The starting design is an antibody Fv modelled across a helical face and two loop regions of a DUF1844 domain-containing protein from a Planctomycetota bacterium. Structures and outcomes alike are computed, with a prediction rather than an assay deciding each comparison.

Target: MTDEEKTAADAPLPGGNFRLFVQKLGYQALISMGLLDNPITNERSSNLSHAESIIDDLRMLRDKTAGNLEKDEKEHIEKVVSDLQHHFVTLQQKAGSES

Starting design: VH: EVQLQQSGPELVQPGASVKISCKTSGYKINEFEEHWVKQSHGKSLEWIGGIYLDEPGWSYKQSFKDKATLTVDKSSSTAYMELNSLTSEDSAVYYCATLFVGYWGQGTLVTVSA VL: DILLTQSPAILSVSPGERVSFSCRASQSRGPLFHWFQQRINGSPRLLIEYIAFFQSGIPSRFSGSGSGTDFTLTINSVESEDIADYYCQQFNGSSSTFGSGTKLEIK

Predicted complex (target, then binder):
């Protein structure tokens, strides 16, 4: 059935509520970029203006929390912002070249 | 297409164990969260616990710590929940879900016969 | 754990009426607050996330509001497809809690 299983521990999720909140915004940005299916329609659609707004919010959150995050929280939001920015720029370039 | 495909219904005897699977597909992000939710007939939803496929860091509702064991198999992108020492109070539909994104499995009916 | 109290348990309304679902948290635990809809024989689906934001594809007649410990889901003009159970949910860092649910009926 399975060749490798990891058992859940009785510990809080890494990064707690902050990490979960950042991850949630990341999912919404991916949905808005059309990189993840919309869970209501089961289809993809793009709204790059909305995605940009979410990414800007995440960058503001990263900047305003600087110096006050645990290591896991800091690493996670930095990775999420970086990944989303790369996706966004790639999609912007694609849209510009195809128009 | 995003899918959370759960294993089929289970009819089991009191005292037995059951292991429910939830196979995920269509995800292309580096992080996954997986939650399990119980719904007894005619009752509300009850969170059991959550697990990340790529990182250790999960938690259980206190009342489920001795009842449920959550595991993942990264190579198959499948999450599992094992319920032990089953009683009639464990009869319910069990869902796997990504609660933050909103993808839900179809549910697995577990019936514990007297 | 946070207790989420939904009231009333049952709402019976006529088509076209405005209806509001109430959810009160025993403690304020931040912005990870959601509303879910569950039609008969269906899986729950996410309607409103982060208190007042909804997924694309949710009808505009749905809205959410609230802060602190008091949260509201509103349907401005109820339609027959809205017959369902509605649940609030909140994460608390290490755990999650669902409300008791409110059943919407059309009379």
């Amino acid at each position: 059935m399975t060749d490798e299983e990891k058992t859940a521990a009785d510990a809080p999720l890494p990064g707690g509520n902050f990490r979960l909140f950042v991850q949630k915004l990341g999912y919404q940005a991916l949905i808005s970029m059309g990189l993840l299916d919309n869970p209501i329609t089961n289809e993809r659609s793009s709204n790059l203006s909305h995605a940009e707004s979410i990414i800007d919010d995440l960058r503001m959150l990263r900047d305003k929390t600087a110096g006050n995050l645990e290591k896991d929280e800091k690493e996670h939001i930095e990775k999420v912002v970086s990944d989303l920015q790369h996706h966004f720029v790639t999609l912007q370039q694609k849209a510009g070249s195809e128009s | 297409e995003v899918q959370l495909q759960q294993s089929g219904p289970e009819l089991v005897q009191p005292g037995a164990s059951v292991k429910i699977s939830c196979k995920t597909s269509g995800y292309k992000i580096n992080e996954f969260e997986e939650h399990w939710v119980k719904q007894s007939h005619g009752k509300s939803l009850e969170w059991i616990g959550g697990i990340y496929l790529d990182e250790p860091g999960w938690s259980y509702k206190q009342s489920f710590k001795d009842k449920a064991t959550l595991t993942v198999d990264k190579s198959s992108s499948t999450a599992y929940m094992e319920l032990n020492s089953l009683t009639s109070e464990d009869s319910a539909v069990y869902y796997c879900a990504t609660l933050f994104v909103g993808y839900w499995g179809q549910g697995t009916l577990v019936t514990v016969s007297a | 754990d946070i207790l989420l109290t939904q009231s009333p348990a049952i709402l019976s309304v006529s088509p076209g009426e405005r209806v509001s679902f109430s959810c009160r948290a025993s403690q304020s635990r931040g912005p990870l607050f959601h509303w879910f809809q569950q039609r008969i024989n269906g899986s729950p689906r996410l309607l409103i996330e982060y208190i007042a934001f909804f997924q694309s594809g949710i009808p505009s007649r749905f809205s959410g509001s609230g802060s602190g410990t008091d949260f509201t889901l509103t349907i401005n003009s109820v339609e027959s497809e809205d017959i369902a159970d509605y649940y609030c949910q909140q994460f608390n860092g290490s755990s999650s809690t669902f409300g008791s649910g409110t059943k919407l009926e059309i009379k």

Binder residues carry H: or L: for the heavy or light chain, numbered sequentially along each; target residues have no prefix. CDR-H3 lies against the target's helix at Leu20, Lys24 and Tyr27, while L:Glu49 and L:His34 also engage Lys24. The target's N-terminal tail runs along CDR-H2 and the heavy framework, pairing backbone to backbone. The loop from Asp37 to Ile40 meets H:Tyr103 and the region around CDR-L2.

The first variant changes H:Glu31 to Ser and H:Tyr103 to Met. The CDR-H1 glutamate forms a salt bridge with Arg19, and the CDR-H3 tyrosine rests on Pro39 and hydrogen-bonds to the Asp37 backbone. Introducing the pair lowers predicted affinity, so the starting design remains the current lead. The variant cannot be placed reliably on the target. Losing the ring against Pro39 is a plausible cause, but the two mutations are not separated.

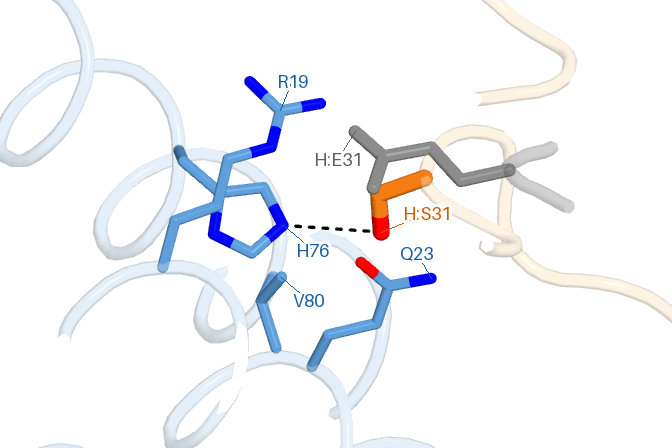
H:Glu31 to Ser near Arg19, Gln23, His76 and Val80, with the old side chain gray, the new one orange and target residues blue. Here and below, any dashes link polar atoms that lie close in one sampled model; the discussion ignores those that don't recur across predictions.

L:Phe91 to Lys replaces a CDR-L3 ring that only grazes Asn17. The computed verdict is an impaired binder, and the phenylalanine stays. No dependable pose emerges, so contacts cannot explain the loss. The ring may support the binder's own structure in a way that a charged, flexible lysine cannot.

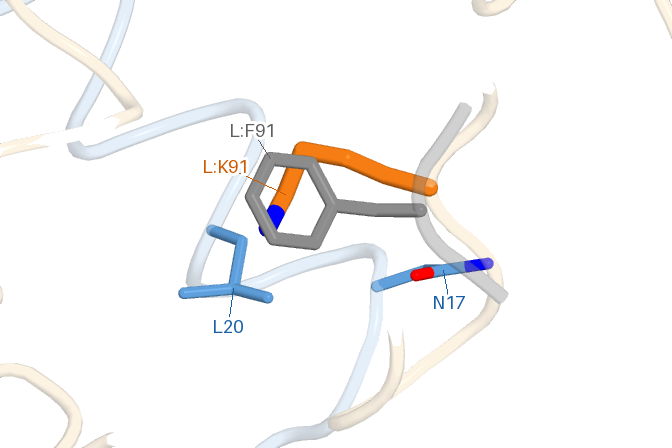
L:Phe91 to Lys, overlaid on the earlier design's pose, beside Asn17 and Leu20.

The next variant combines H:Pro56 to Ala in CDR-H2 with L:Gly93 to Asp in CDR-L3. The proline brushes Pro14, and the glycine backbone hydrogen-bonds to Asn17. With the current lead as the baseline, the pair raises predicted affinity, and both mutations are carried forward. L:Asp93 keeps the bond to Asn17, settles against Gly16 and Asn17, and pairs its backbone with that of Leu13. H:Ala56 skims the tail from Lys6 to Ala9, while nearby H:Trp58 gains contact with Leu13 and Leu20. A closer fit where the tail enters the helix probably helps, though neither mutation can take the credit alone.

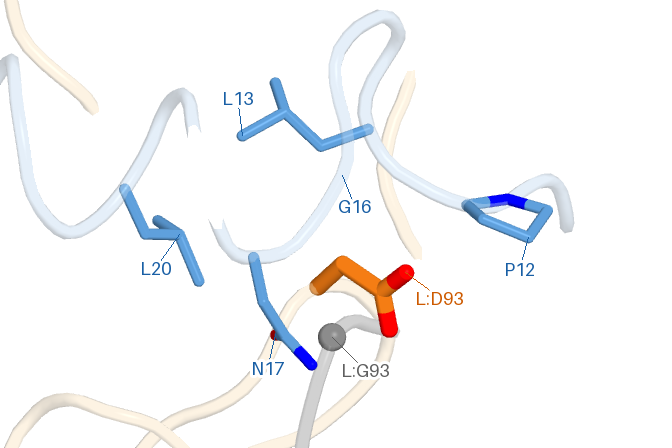
L:Gly93 to Asp among Pro12, Leu13, Gly16, Asn17 and Leu20.

H:Glu31 to Leu alters a residue that, in the current lead, hydrogen-bonds to Tyr27 through its backbone. In the presence of the leucine, modelled binding appears essentially unaffected, and the mutation is not adopted. The backbone bond survives, another forms to Gln23, and the side chain leans on Tyr27. These additions bring no clear benefit, and the result suggests that a negative charge is dispensable here.

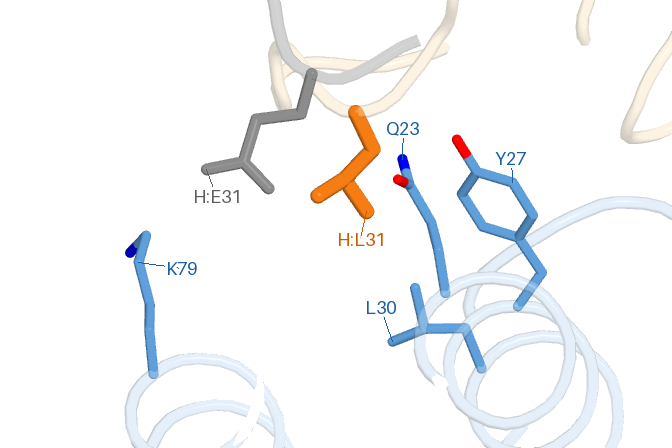
H:Glu31 to Leu beside Gln23, Tyr27, Leu30 and Lys79.

H:Trp58 to Ile comes with L:Phe54 to Leu. The CDR-H2 tryptophan covers Leu13 and Leu20 and pairs its backbone with Ala9 and Ala11; the CDR-L2 phenylalanine has no lasting target contact. Predicted affinity following these mutations turns out much lower, and both are dropped. H:Ile58 meets Lys6 instead of the tryptophan's partners, and L:Leu54 remains unengaged. The whole pose shifts, and the salt bridge from H:Lys19 to Glu5 disappears. Position 58 is the likelier cause, since a broad ring may hold the tail in register better than a branched side chain, but it is not tested alone.

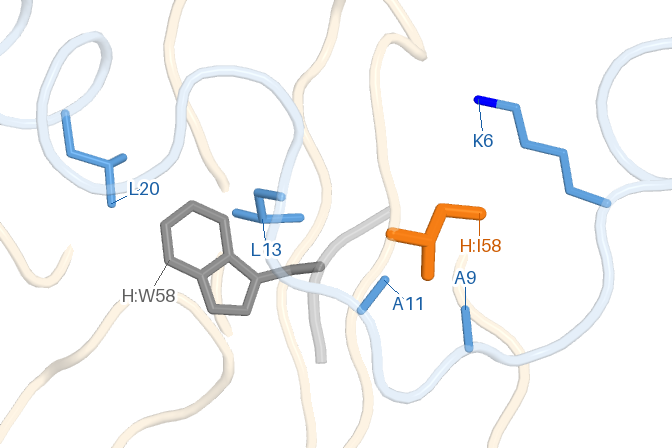
H:Trp58 to Ile with Lys6, Ala9, Ala11, Leu13 and Leu20.

Another variant pairs H:Phe100 to Ser with L:Asn92 to Met. The CDR-H3 phenylalanine lies across Leu20, Gln23 and Tyr27 with its backbone bonded to Lys24, while the CDR-L3 asparagine just reaches Asn17 and Leu20. For this pair, binding is expected to fall, so the current lead stands. H:Ser100 makes only glancing contact with Lys24 and Tyr27, as does L:Met92 with Asn17, and H:Trp58 and L:Pro31 both let go of Leu20. Serine is probably too small and polar to cover this part of the helix, although the methionine may share the blame.

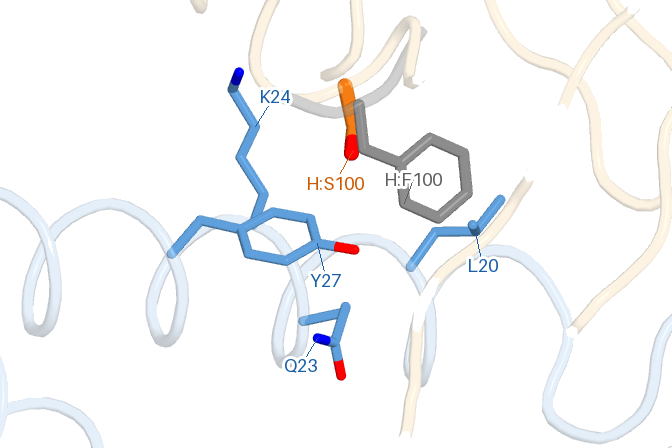
H:Phe100 to Ser facing Leu20, Gln23, Lys24 and Tyr27.

H:Ile51 to Glu changes a CDR-H2 residue that sits against Thr7 and Ala8. Introducing the glutamate lowers computed affinity, and the isoleucine is retained. The new residue has no stable contact with the target, and Glu5 loses both H:Lys19 and H:Thr71. The likely reading is that the tail needs a nonpolar surface here: a carboxylate is costly to bury and a poor neighbour for an already acidic segment.

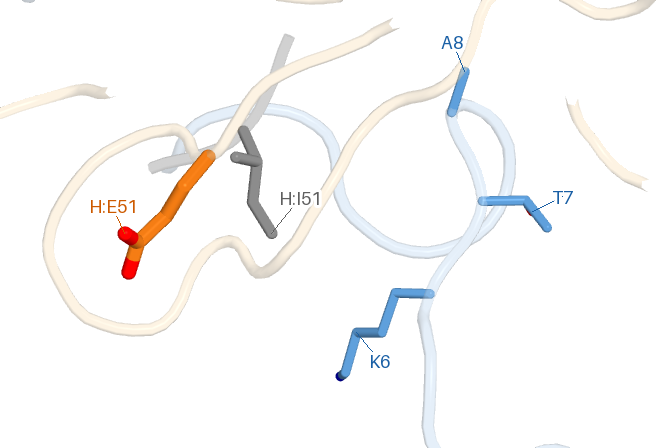
H:Ile51 to Glu alongside Lys6, Thr7 and Ala8.

H:Glu33 to Gly removes a CDR-H1 side chain that hydrogen-bonds to Tyr27. The predicted verdict is a severely impaired binder, and the glutamate stays. The variant has no trustworthy pose to inspect. Glycine both deletes the hydrogen-bonding group and loosens the backbone, and either effect could account for the loss.

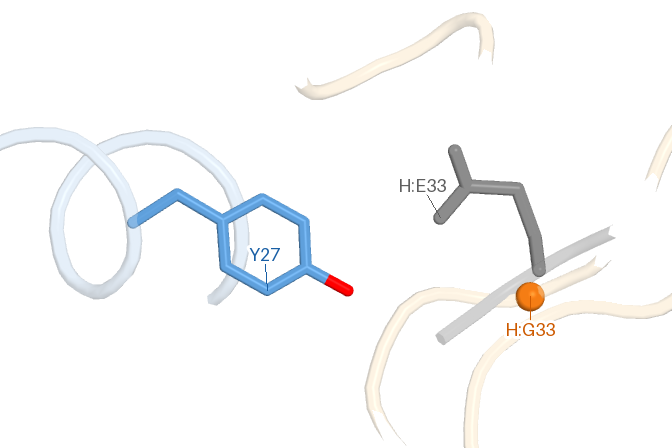
H:Glu33 to Gly, overlaid on the earlier design's pose, next to Tyr27.

L:His34 to Tyr and L:Ser56 to Lys are tried together. The CDR-L1 histidine hydrogen-bonds to Lys24, and the CDR-L2 serine has a backbone hydrogen bond to Asn38. Against the current lead, the pair keeps predicted affinity near baseline and is not carried forward. L:Tyr34 only brushes Lys24, and L:Lys56 skirts Asn38, Ile40, Thr41 and Ser45. New contacts elsewhere, H:Val101 with Pro39 and L:Asn92 with Asn17, may offset the losses, or the original bonds may contribute little.

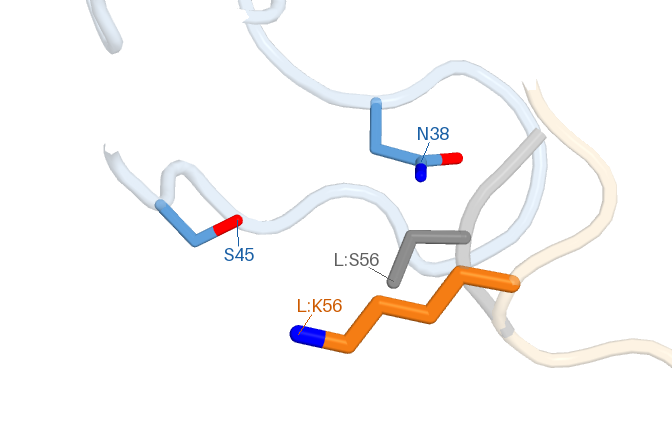
L:Ser56 to Lys near Asn38 and Ser45.

H:Asp54 to Ser and H:Gly57 to Asn both fall in CDR-H2. The aspartate lightly touches Lys6, and the glycine just reaches Thr7, Ala8 and Ala9. In the presence of both mutations, modelled binding appears greatly diminished, and neither is kept. The resulting pose is uncertain, and such slight original contacts do not explain the drop. Glycine may permit a turn that shapes the loop for the tail, or the aspartate may stabilize that turn.

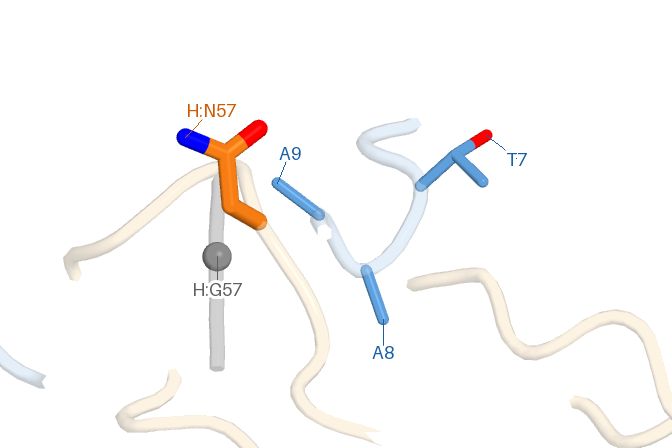
H:Gly57 to Asn, overlaid on the earlier design's pose, by Thr7, Ala8 and Ala9.

H:Phe100 to Val returns to the ring that spans Leu20, Gln23 and Tyr27. Predicted affinity following this single mutation turns out higher, and the variant becomes the current lead. H:Val100 preserves the backbone hydrogen bond to Lys24 and nestles against Lys24 and Tyr27, while H:Ile29 gains contact with Leu30 and Leu36. A compact hydrophobic side chain seems to let the heavy chain seat more closely while still supplying the nonpolar surface that serine lacks.

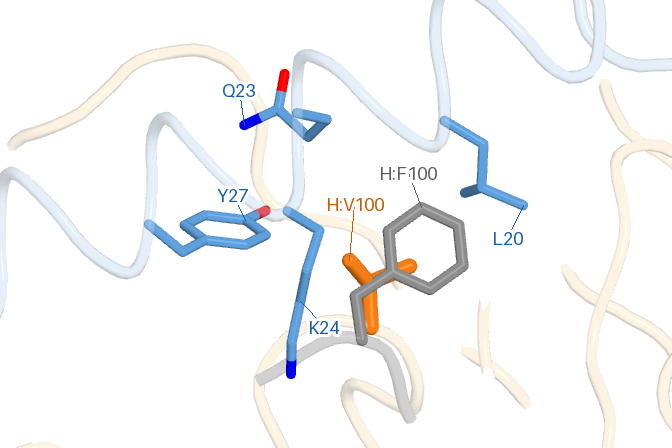
H:Phe100 to Val facing Leu20, Gln23, Lys24 and Tyr27.

H:Phe32 to Ser is combined with H:Tyr103 to Pro. The CDR-H1 phenylalanine grazes Tyr27, and the tyrosine lies on Asp37 and Pro39 while bonding to the Asp37 backbone. For these mutations, binding is expected to fall sharply, and both are discarded. No reliable placement is available. Proline removes the ring and could distort the base of CDR-H3, while serine may leave CDR-H1 without internal support; their shares cannot be told apart.

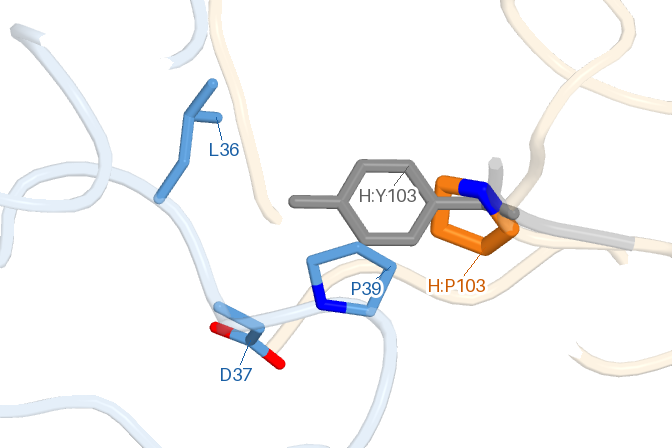
H:Tyr103 to Pro, overlaid on the earlier design's pose, with Leu36, Asp37 and Pro39.

H:Tyr52 to Phe and H:Tyr103 to Phe each remove a hydroxyl. The first tyrosine, in CDR-H2, contacts Leu13, and the second holds Asp37 and Pro39 as before. Introducing both leaves predicted affinity about the same, and the current lead keeps its tyrosines. H:Phe52 still meets Leu13. H:Phe103 gives up the hydrogen bond but lies along the loop from Leu36 to Pro39. Taken with the methionine and proline variants, this suggests that the ring at 103 matters more than its hydroxyl.

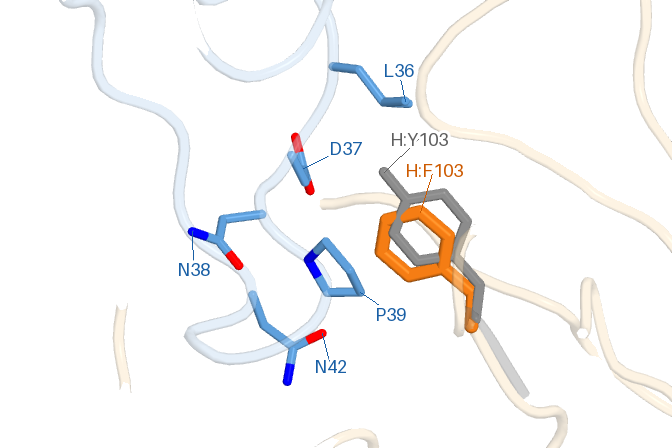
H:Tyr103 to Phe beside Leu36, Asp37, Asn38 and Pro39.

L:Ala52 to Leu and L:Phe53 to Leu alter adjacent CDR-L2 residues that make marginal contact with Gln28 and Asp57, respectively. The computed verdict is a roughly equivalent binder, and the current lead is unchanged. Neither leucine engages the target consistently, so the exchange probably gives up little and adds little at this edge of the interface.

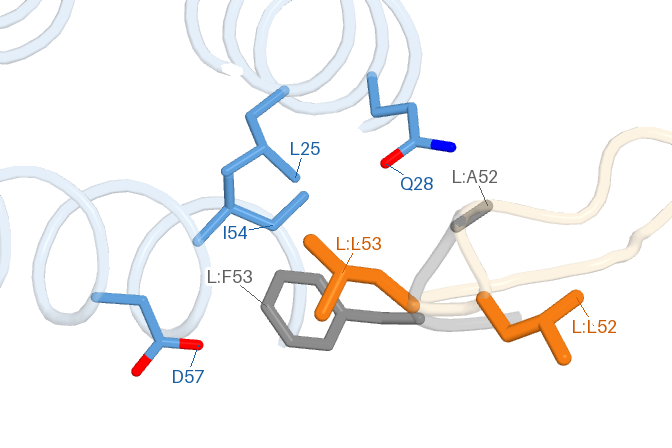
L:Ala52 to Leu and L:Phe53 to Leu near Leu25, Gln28, Ile54 and Asp57.

L:Ala52 to Phe is paired with L:Asn92 to Arg. The alanine just reaches Gln28, and the asparagine brushes Asn17 and Leu20. With the current lead as the baseline, the pair lowers predicted affinity and is set aside. L:Phe52 presses against Lys24, Leu25 and Gln28, while L:Arg92 stays peripheral. Across the interface, H:Ile51 loses Ala8 and H:Glu55 loses its salt bridge to Arg19. Added light-chain bulk may disturb the overall fit, but the L:Tyr34 variant sheds those same contacts without a clear penalty, so the cause is unresolved.

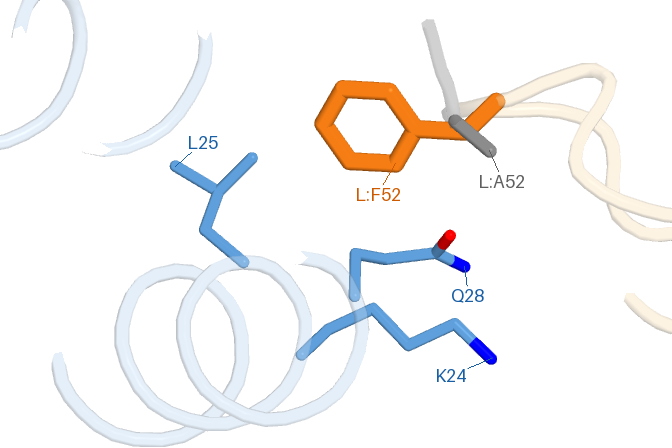
L:Ala52 to Phe with Lys24, Leu25 and Gln28.

H:Gly26 to Ile is tried with H:Trp58 to Phe. The CDR-H1 glycine bonds through its backbone to Arg44, and in the current lead the tryptophan rests on Leu13. In the presence of both mutations, modelled binding appears enhanced, and both are kept. H:Ile26 trades the Arg44 bond for hydrophobic contact with Leu36. H:Phe58 stays on Leu13 and restores the backbone pairing with Ala9 and Ala11 seen earlier with tryptophan. Elsewhere, L:Phe53 gains Leu25 and L:Phe54 gains Gln28, though L:Glu49 loses its bond to Gln28. The smaller ring may accommodate the tail better and the isoleucine may anchor the loop, but neither effect is isolated.

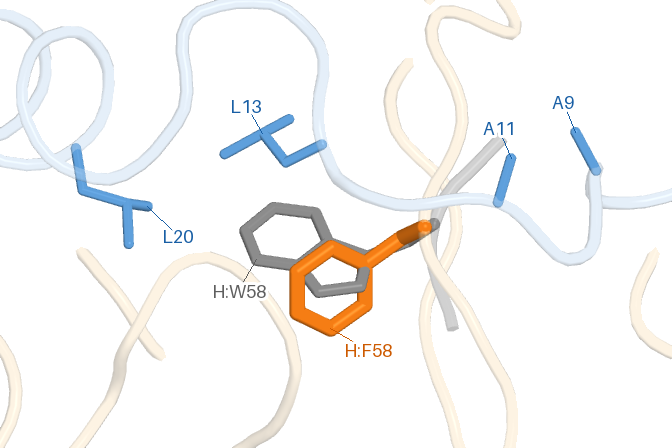
H:Trp58 to Phe among Ala9, Ala11, Leu13 and Leu20.

This variant is the best design overall, with a confidently modelled interface and predicted binding far better than at the start. It carries H:Gly26 to Ile, H:Pro56 to Ala, H:Trp58 to Phe, H:Phe100 to Val and L:Gly93 to Asp.

Final design: VH: EVQLQQSGPELVQPGASVKISCKTSIYKINEFEEHWVKQSHGKSLEWIGGIYLDEAGFSYKQSFKDKATLTVDKSSSTAYMELNSLTSEDSAVYYCATLVVGYWGQGTLVTVSA VL: DILLTQSPAILSVSPGERVSFSCRASQSRGPLFHWFQQRINGSPRLLIEYIAFFQSGIPSRFSGSGSGTDFTLTINSVESEDIADYYCQQFNDSSSTFGSGTKLEIK

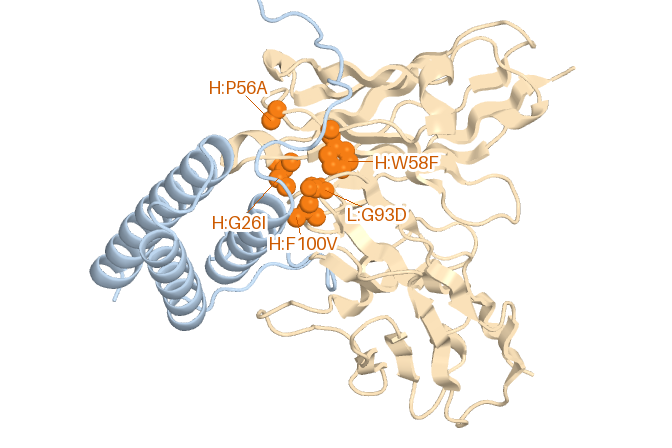
The whole final complex, with the target pale blue, the binder pale orange and side chains that differ from the start as orange spheres.

The predictions favor a binder that holds the target's helix, tail and loop together. Against Lys24 and Tyr27 on the helix, they prefer a compact hydrophobic residue, and H:Val100 is the only gain traced to a single mutation. H:Glu33 and L:Phe91 are worth preserving, since glycine and lysine, respectively, lower predicted binding. L:Glu49 supplies a countercharge to Lys24 in both the starting and final models, although it is never varied.

Along the tail, the predictions favor backbone pairing supported by nonpolar side chains: H:Ile51 against Ala8, where glutamate is unfavorable, and an aromatic ring such as H:Phe58 over Leu13. L:Asp93 fits where the tail joins the helix. At the loop from Leu36 to Pro39, they favor an aromatic residue, either H:Tyr103 or H:Phe103, with hydrophobic H:Ile26 beside Leu36. Apart from H:Ile51, these preferences rest on paired mutations and are less certain.

With the same caution, the predictions argue against a small polar residue in place of H:Val100, nonaromatic replacements for H:Phe58 or H:Tyr103, and changing H:Asp54 and H:Gly57 together. No variant with a CDR-L2 mutation improves predicted binding, even when it adds contacts, so the better prospect appears to be a close hydrophobic fit from the heavy chain that leaves the tail paired.